Side-chain replacements in an antibody Fv against a benzoate catabolism regulator

The target is the anaerobic benzoate catabolism transcriptional regulator from Rhodobacterales.

Target sequence: MDDPAASLVTAFARVLRRHRTARGMAQEELAHSAGLSPRYVSLLEAGKHRPSLLTMARLATRLETPLSELIREAEAERDGPAA

Starting Fv, with each chain numbered sequentially: VH: QVQLVQSGAEVKKPGSSVKVSCKASGGSISSLAISWVRQAPGQGLEWMGWITRFLEMKNYAQKFQGRVIITADESSNTAYMELNSLKSEDTAVYYCAKKPGYGLFSSSYETRGALDIWGQGTMVTVSS VL: DIVLTQTPLSLPVSLGDQASISCRSSQSLLHGDGINRLHWYLQKPGQSPKLLIYKASNRASGVPDRFSGSGSGTDFTLKISRVEAEDLGVYFCSQSTFSSPITFGAGTKLELK

Predicted starting complex, target first:
């Protein structure tokens, strides 16, 4: 179990999905603008991919949201390390 | 303070290409989000596309897909817009413009995509 | 694409008048984050556009407080409380949502009677 890092990836996926859907944006639309395949974005939002810093920056830019804010939200949504 | 200075006016024939430059000062072109917008004589504004060199991102408006190439050169601190297969309806003033702030800083998102600094414009005339 | 419709297209005024310019969008510009992605620009004769108002109601740096923006969703207004000679030119609204390329209204020419 890669607890803190793995749960951060999962939390980021949820944060990403929330911001995309709040803007009424399809996964294909987000993917195209960030230079990613729709399949990649789908798997990313399902927690199945570990995005690079560059990928996260591109997604944040497309969402017009600072990457620092997405990461802060992801950290806040973690339940903390498993005991 | 960032300033954007564009290349001079051009007269082109139909079927040719034009490449307009936009040199940044007071900031690095690689850290800026640069849009290209054109204005036909007596008409409104039409967005063509944008580039963020740092993130290796660019997007073109669907109308210009296949005819426009937007690039940025870090060594000369200059962005370029090339429009191919020119037609008379491409006669316009072409502007480069930037979003506020730099890269991923929160100030870059404050305006949610507004364009705060514009170049002086480059007149491109397409006539036979 | 999102269509922005400005009214009026020409607005003759005397200096000192109040002026009001409307921008109506074919789709809501208010997203789930509560932010309207509608901006206003002024293009003075022979000059490039200059940002006046962003996010419907926020004045850009250096813009006098006689300029104010209001509205939400699909209907937006720019007001000038006392028109000065330097305010003459063409005003454009613009949207920057992700569901469309950036688009602009056709412009409103503010000119002396």
């Amino acid at each position: 179990m890669d607890d803190p890092a793995a749960s951060l990836v999962t939390a980021f996926a949820r944060v990403l999905r929330r911001h995309r859907t709040a803007r009424g944006m399809a996964q294909e639309e987000l993917a195209h603008s960030a230079g990613l395949s729709p399949r990649y974005v789908s798997l990313l939002e399902a927690g199945k991919h570990r995005p690079s810093l560059l990928t996260m920056a591109r997604l944040a830019t497309r969402l017009e949201t600072p990457l620092s804010e997405l990461i802060r939200e992801a950290e806040a949504e973690r339940d903390g390390p498993a005991a | 303070q960032v300033q954007l200075v564009q290349s001079g006016a051009e007269v082109k024939k139909p079927g040719s290409s034009v490449k307009v430059s936009c040199k940044a000062s007071g900031g690095s072109i690689s850290s800026l989000a640069i849009s290209w917008v054109r204005q036909a004589p007596g008409q409104g504004l039409e967005w063509m596309g944008w580039i963020t060199r740092f993130l290796e991102m660019k997007n073109y408006a669907q109308k210009f897909q296949g005819r426009v190439i937007i690039t940025a050169d870090e060594s000369s601190n200059t962005a370029y817009m090339e429009l191919n297969s020119l037609k008379s309806e491409d006669t316009a003033v072409y502007y480069c413009a930037k979003k506020p702030g730099y890269g991923l800083f929160s100030s870059s998102y404050e305006t949610r995509g507004a364009l705060d600094i514009w170049g002086q414009g480059t007149m491109v005339t397409v006539s036979s | 694409d999102i269509v922005l419709t400005q009214t009026p297209l020409s607005l003759p005024v005397s200096l000192g008048d109040q002026a009001s310019i409307s921008c109506r969008s074919s789709q809501s510009l208010l997203h789930g984050d509560g932010i309207n992605r509608l901006h206003w620009y002024l293009q003075k004769p022979g000059q490039s556009p200059k940002l006046l108002i962003y996010k419907a109601s926020n004045r850009a740096s250096g813009v006098p407080d006689r300029f104010s923006g209001s509205g939400s969703g699909t209907d937006f207004t720019l007001k000038i409380s006392r028109v000065e000679a330097e305010d003459l030119g063409v005003y454009f609204c613009s949207q920057s949502t992700f569901s469309s390329p950036i688009t602009f209204g056709a412009g409103t020419k503010l000119e002396l009677k």

All structures and binding outcomes described here are computed predictions, not measurements.

The first variant combines VH Tyr109 to Leu with VL Phe98 to Tyr, and is predicted to bind about as well as the starting design. In CDR-H3, leucine still rests against target Thr61, Thr65 and Pro66, but cannot make tyrosine's hydrogen bond to Thr61. In CDR-L3, Phe98 lies across target Arg23, Met25, Arg62, Leu63 and Glu64, whereas Tyr98 keeps only Arg23. New salt bridges, from VH Lys99 to target Glu64 and VH Arg112 to target Glu69, may offset these losses. The starting design remains the baseline, the best design so far, on which the next variant is built and judged.

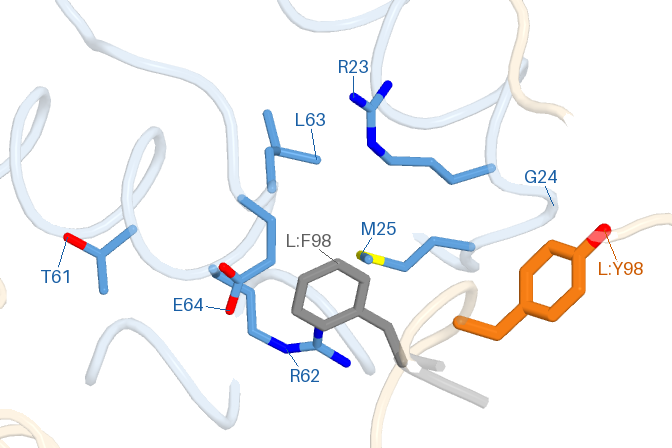
VL Phe98 to Tyr near target Arg23, Met25 and Arg62 through Glu64, with the old side chain gray, the new one orange and target residues blue. Only one of the repeated predictions is pictured each time, with dashes for its possible hydrogen bonds; some don't hold up in repeat predictions, and the text doesn't count them.

Changing VL His31 to Val gives a variant that is predicted to bind better. This CDR-L1 histidine only grazes target Ala22 and Arg23, while valine packs against both. A compact nonpolar group plausibly suits the alanine methyl and the hydrocarbon stem of the arginine. The pose also shifts, with VH Lys99 forming a salt bridge to target Glu64 and VL Arg37 a hydrogen bond to that residue's backbone, so some of the benefit may be indirect. This variant becomes the baseline.

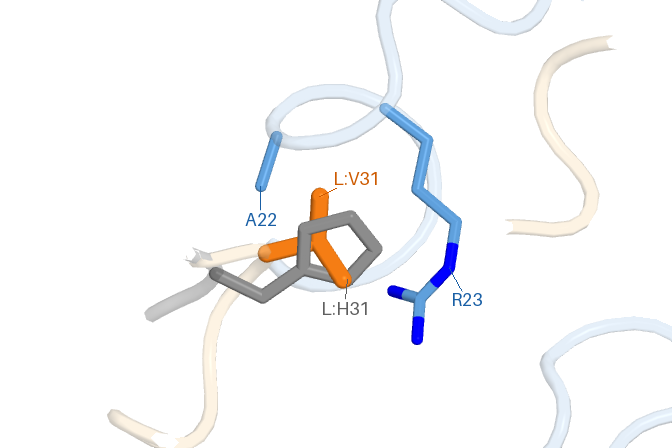
VL His31 to Val beside target Ala22 and Arg23, with the old binder overlaid on the new pose.

With VL Ser96 to Gly, the Fv is predicted to bind worse. Either residue at this CDR-L3 position is only marginally in touch with target Glu64. Nearby, however, VL Arg37 loses its hydrogen bonds to target Thr65 and the Glu64 backbone, and polar contacts gained elsewhere apparently do not compensate. Glycine may loosen a loop that helps position its neighbors. Ser96 stays.

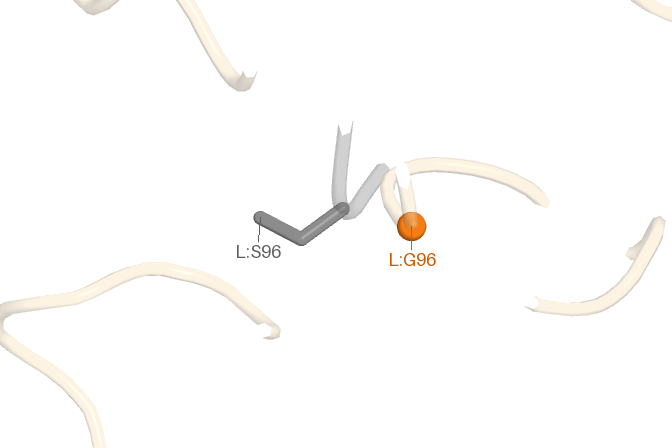
VL Ser96 to Gly, with no target residue near enough to draw.

The next variant pairs VH Tyr109 to Phe with VL Gly32 to Trp, and is predicted to bind worse. Without the hydroxyl, Phe109 gives up the hydrogen bond to target Thr61 and lies along Glu64, Thr65 and Pro66. Gly32 only skims target Ala22, whereas the bulky tryptophan reaches Arg23. In the shifted pose, VL Val31 loses its own contact with that arginine, suggesting that tryptophan displaces useful packing. Either replacement could be responsible, and neither is kept.

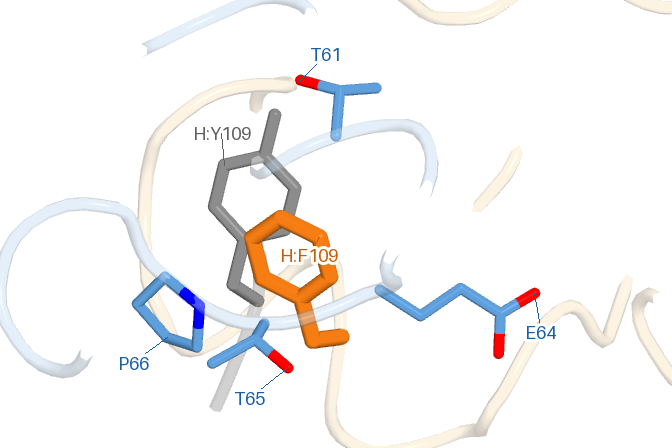
VH Tyr109 to Phe with target Thr61, Glu64, Thr65 and Pro66.

VH Leu55 to Arg, together with VL Gly32 to Asn, is predicted to bind far worse. In the baseline, Leu55 of CDR-H2 sits against target Thr61 and makes a backbone hydrogen bond to target Arg58. The variant has no reliable pose, so its contacts are unknown. Repulsion between the two arginines is one possibility, although the asparagine may also contribute. The baseline is unchanged.

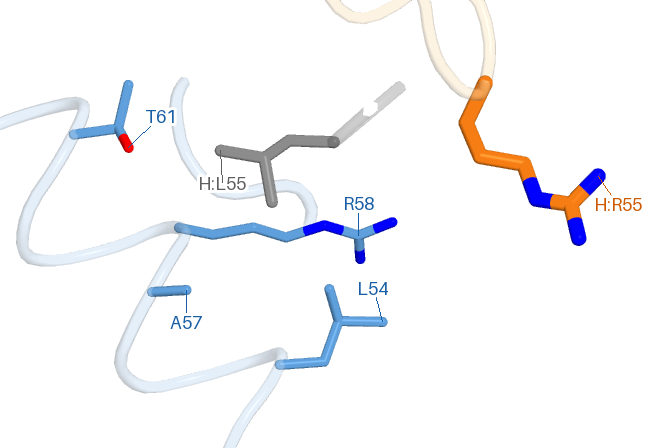
VH Leu55 to Arg, overlaid on the earlier pose, near target Leu54, Ala57, Arg58 and Thr61.

A variant with two CDR-H3 replacements, VH Tyr109 to Ser and VH Thr111 to Pro, is predicted to bind worse. Tyrosine reaches target Thr61 and Pro66, but the much shorter serine makes no lasting contact. Position 111 has no steady partner before or after, though proline could reshape the loop. VL Arg37 again loses its hydrogen bonds to target Glu64 and Thr65, a loss that new salt bridges elsewhere do not seem to repay. Both replacements are dropped.

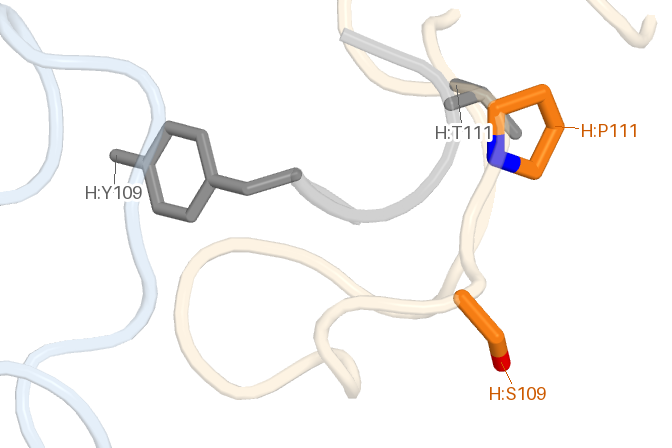
VH Tyr109 to Ser and VH Thr111 to Pro, with the old binder overlaid on the new pose and no target residue in drawing range.

Combining VH Gly103 to Val with VL Phe98 to Ala yields a variant predicted to bind far better. The contacts do not readily explain this. Phe98 presses against target Met25 and Arg62, alanine only brushes that patch, and position 103 has no steady contact as either residue. The one addition is VH Tyr109 packing against target Thr65. Removing the ring may relieve crowding, or valine may steady CDR-H3, but the two effects cannot be separated. Both replacements enter the baseline.

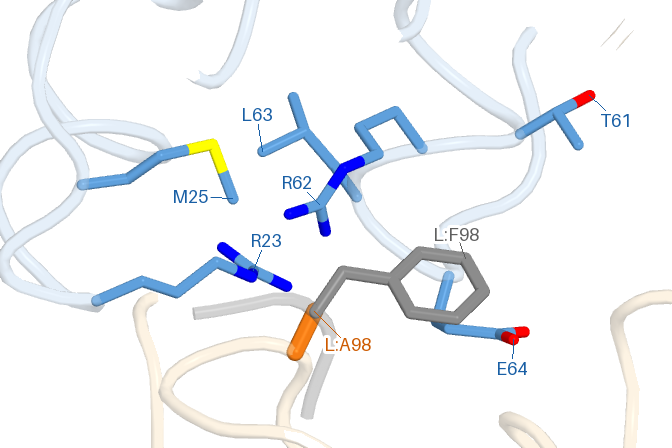
VL Phe98 to Ala among target Arg23, Met25 and Thr61 through Glu64.

On its own, VH Leu55 to Pro is predicted to bind far worse. Leucine lies against target Arg58 and Thr61 while its backbone hydrogen-bonds to Arg58. With proline, no dependable pose emerges. Proline has less reach than leucine and restricts the backbone, so it could disturb both the packing and the hydrogen bond. Leu55 is retained.

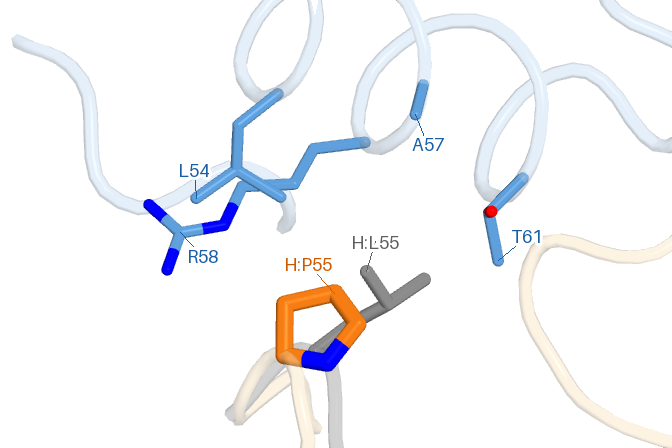
VH Leu55 to Pro beside target Leu54, Ala57, Arg58 and Thr61.

The variant carrying VL Asp33 to Thr is predicted to bind far worse. This CDR-L1 aspartate has only glancing contacts with target His19, Thr65, Glu69 and Glu73, yet the threonine variant cannot be placed on the target with confidence. Such light contacts do not account for so large an effect. The aspartate's charge or its influence on loop shape may matter, and it stays in the baseline.

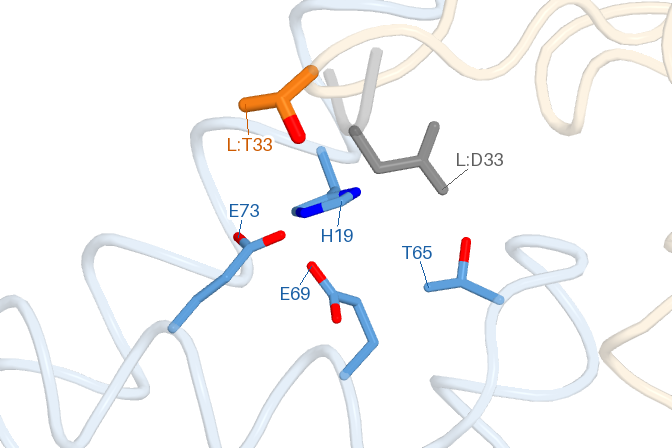
VL Asp33 to Thr, overlaid on the earlier pose, with target His19, Thr65, Glu69 and Glu73.

When VH Gly113 to Ala accompanies VL Thr97 to Tyr, the Fv is predicted to bind far worse. Alanine, like glycine, is at the fringe of target Glu64. Thr97 makes a backbone hydrogen bond to target Arg23, while tyrosine packs against that residue and bonds to its backbone. Farther away, VH Tyr109 loses its hold on target Thr61 and VH Met57 leaves target Arg62, although other contacts form. The added bulk may unsettle the fit across the interface. Neither replacement is carried forward.

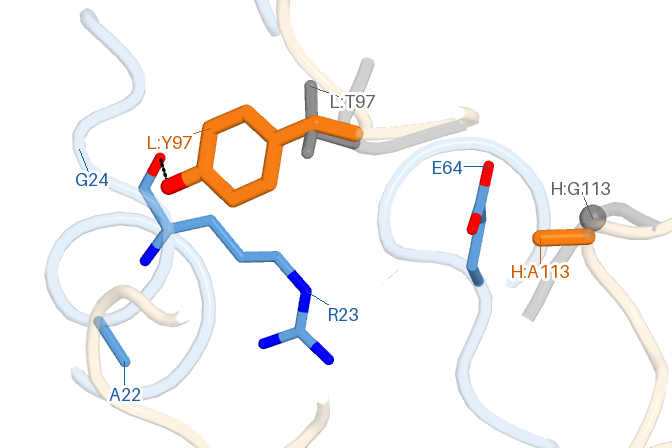
VL Thr97 to Tyr and VH Gly113 to Ala near target Ala22, Arg23, Gly24 and Glu64, with the old binder overlaid on the new pose.

Next comes VH Glu56 to Ile, which is predicted to bind far worse. This CDR-H2 glutamate makes only faint contact with target Arg58 in the baseline, but the two form a salt bridge in the starting design. The isoleucine variant has no trustworthy pose. A reasonable inference is that a negative charge near Arg58 helps even without close pairing, and a nonpolar side chain cannot substitute. Glu56 remains.

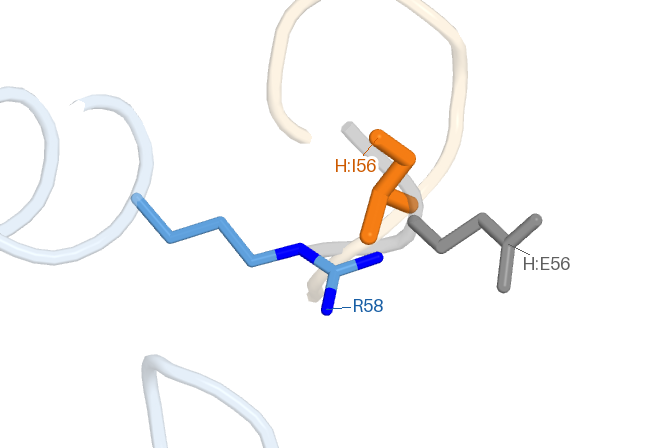
VH Glu56 to Ile, overlaid on the earlier pose, next to target Arg58.

Another variant joins VH Leu55 to Pro with VL Gly32 to Ser, and is predicted to bind far worse. Gly32 sits at the edge of target His19, Ala22 and Glu73, but the new pose is too uncertain to show what serine does there. Proline alone already produces a large drop, so this pair says little about serine. The baseline stands.

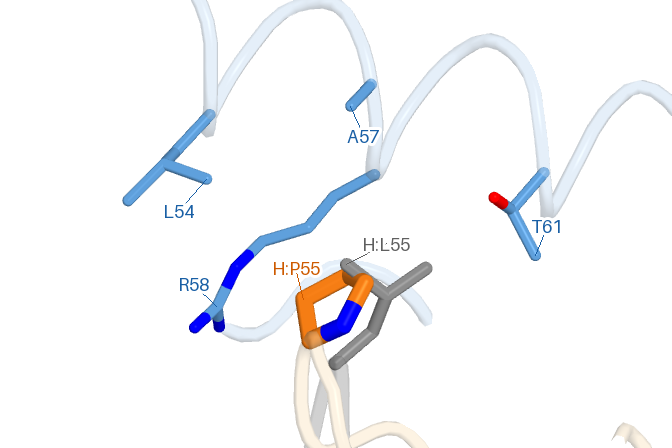
VH Leu55 to Pro with target Leu54, Ala57, Arg58 and Thr61.

With both VL Val31 to Asp and VL Asp33 to Asn, the design is predicted to bind far worse. Val31 packs against target Ala22 and Arg23 and makes a backbone hydrogen bond to Arg23. Aspartate forms no salt bridge with that arginine and merely grazes Ala22, while Asn33 just reaches target His19. VL Thr97 and Ser99 lose their Arg23 contacts too. This site seems to favor nonpolar packing at position 31, although losing Asp33 could itself explain the drop. Both replacements are set aside.

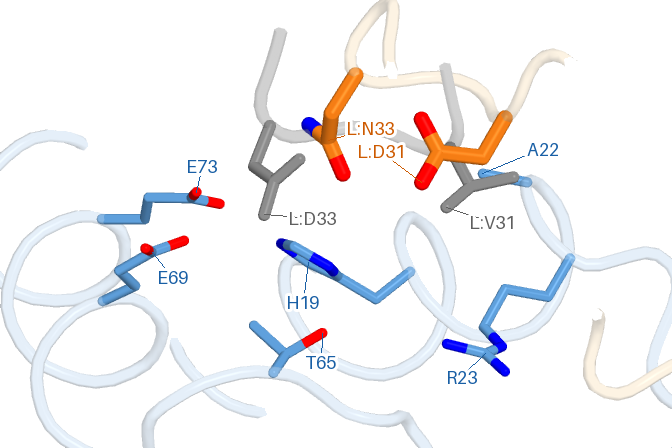
VL Val31 to Asp and VL Asp33 to Asn with target His19, Ala22, Arg23, Thr65, Glu69 and Glu73.

VH Lys58 to Thr, together with VH Gly101 to Val, is predicted to bind better. Neither original residue has a steady target contact. Threonine in CDR-H2 now brushes target Ser33, and valine in CDR-H3 still has no partner. Elsewhere, VH Leu55 gains packing with target Ala57, VH Lys99 with Glu64 and VH Glu110 with Pro66, while VH Tyr109 leaves target Thr61 and Thr65. The benefit looks indirect, perhaps from a stiffer loop or less positive charge facing an arginine-bearing helix. Both replacements join the baseline.

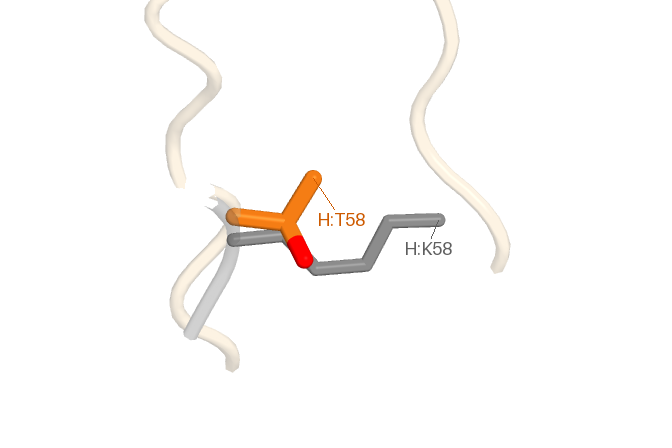
VH Lys58 to Thr, with no target residue close enough to show.

The pairing of VH Tyr102 to His with VH Gly113 to Glu is predicted to bind far worse. In the baseline, Tyr102 rests on target Pro66, and the Gly113 backbone hydrogen-bonds to target Glu64. The variant finds no convincing pose. Histidine offers the proline a smaller, more polar ring, and glutamate would put bulk and like charge beside Glu64, so either could be at fault. Neither is adopted.

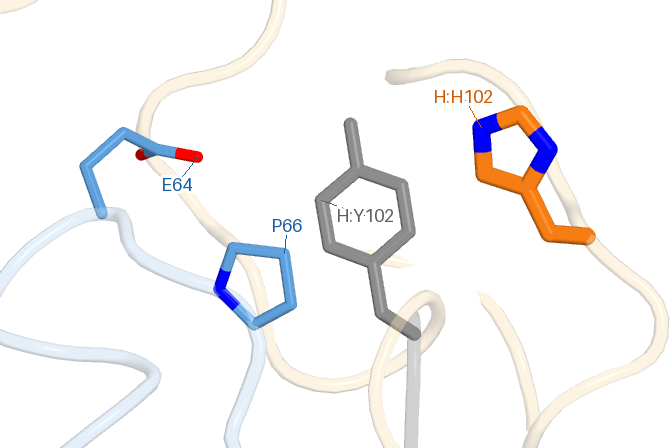
VH Tyr102 to His, overlaid on the earlier pose, near target Glu64 and Pro66.

A variant with VH Arg112 to Val and VL Ala98 to Gln is predicted to bind far worse. The long arginine lies against target Pro66, whereas valine only skims Glu64. Glutamine trades alanine's packing against target Leu63 for a hydrogen bond to the Arg23 backbone. Other hydrogen bonds appear, but VH Lys99, VH Glu110 and VL Ser99 all lose packing, which may be worth more here. The baseline is kept.

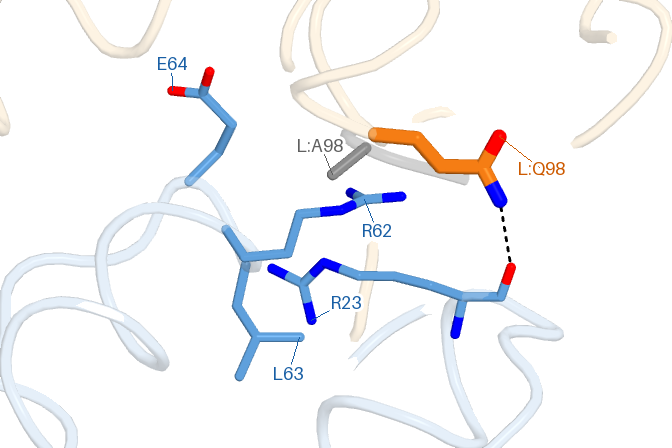
VL Ala98 to Gln among target Arg23, Arg62, Leu63 and Glu64.

The best design overall carries VH Lys58 to Thr, Gly101 to Val and Gly103 to Val, plus VL His31 to Val and Phe98 to Ala. It is predicted to bind far better than the start, with a confidently modelled interface.

Final Fv: VH: QVQLVQSGAEVKKPGSSVKVSCKASGGSISSLAISWVRQAPGQGLEWMGWITRFLEMTNYAQKFQGRVIITADESSNTAYMELNSLKSEDTAVYYCAKKPVYVLFSSSYETRGALDIWGQGTMVTVSS VL: DIVLTQTPLSLPVSLGDQASISCRSSQSLLVGDGINRLHWYLQKPGQSPKLLIYKASNRASGVPDRFSGSGSGTDFTLKISRVEAEDLGVYFCSQSTASSPITFGAGTKLELK

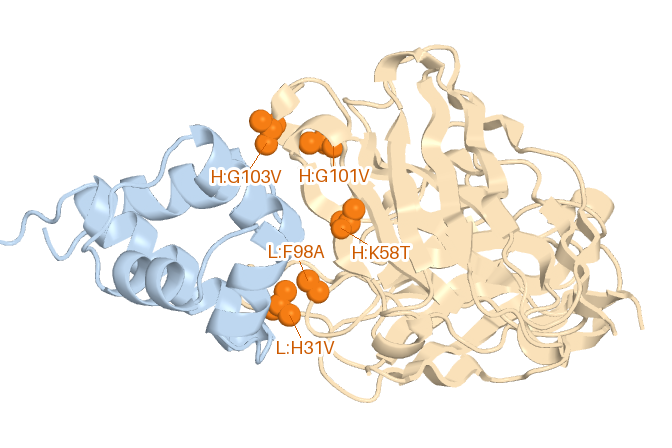
The whole final complex, with the target pale blue, the binder pale orange and side chains that differ from the start as orange spheres.

The predictions favor a binder that engages three patches. The target helix bearing Ala57, Arg58 and Thr61 takes nonpolar side chains, VH Leu55, Met57 and Val103, with acidic VH Glu56 pairing with Arg58. The target loop from Glu64 to Pro66 takes a positive charge from VH Lys99, hydrogen bonds from VL Arg37 and the VH Gly113 backbone, and a ring or long side chains against the proline from VH Tyr102, Glu110 and Arg112. Around target Arg23 and Leu63, compact residues are favored: VL Val31, Thr97, Ala98 and Ser99. Of the retained replacements, only Val31 shows its predicted benefit in isolation.

Single replacements argue against proline at VH 55, isoleucine at VH 56, threonine at VL 33 and glycine at VL 96, so even lightly contacting positions deserve care. Paired replacements suggest, less firmly, avoiding added bulk at VH 113, VL 32 and VL 97, and avoiding new charge at VH 55 and VL 31, where the predictions favor nonpolar packing.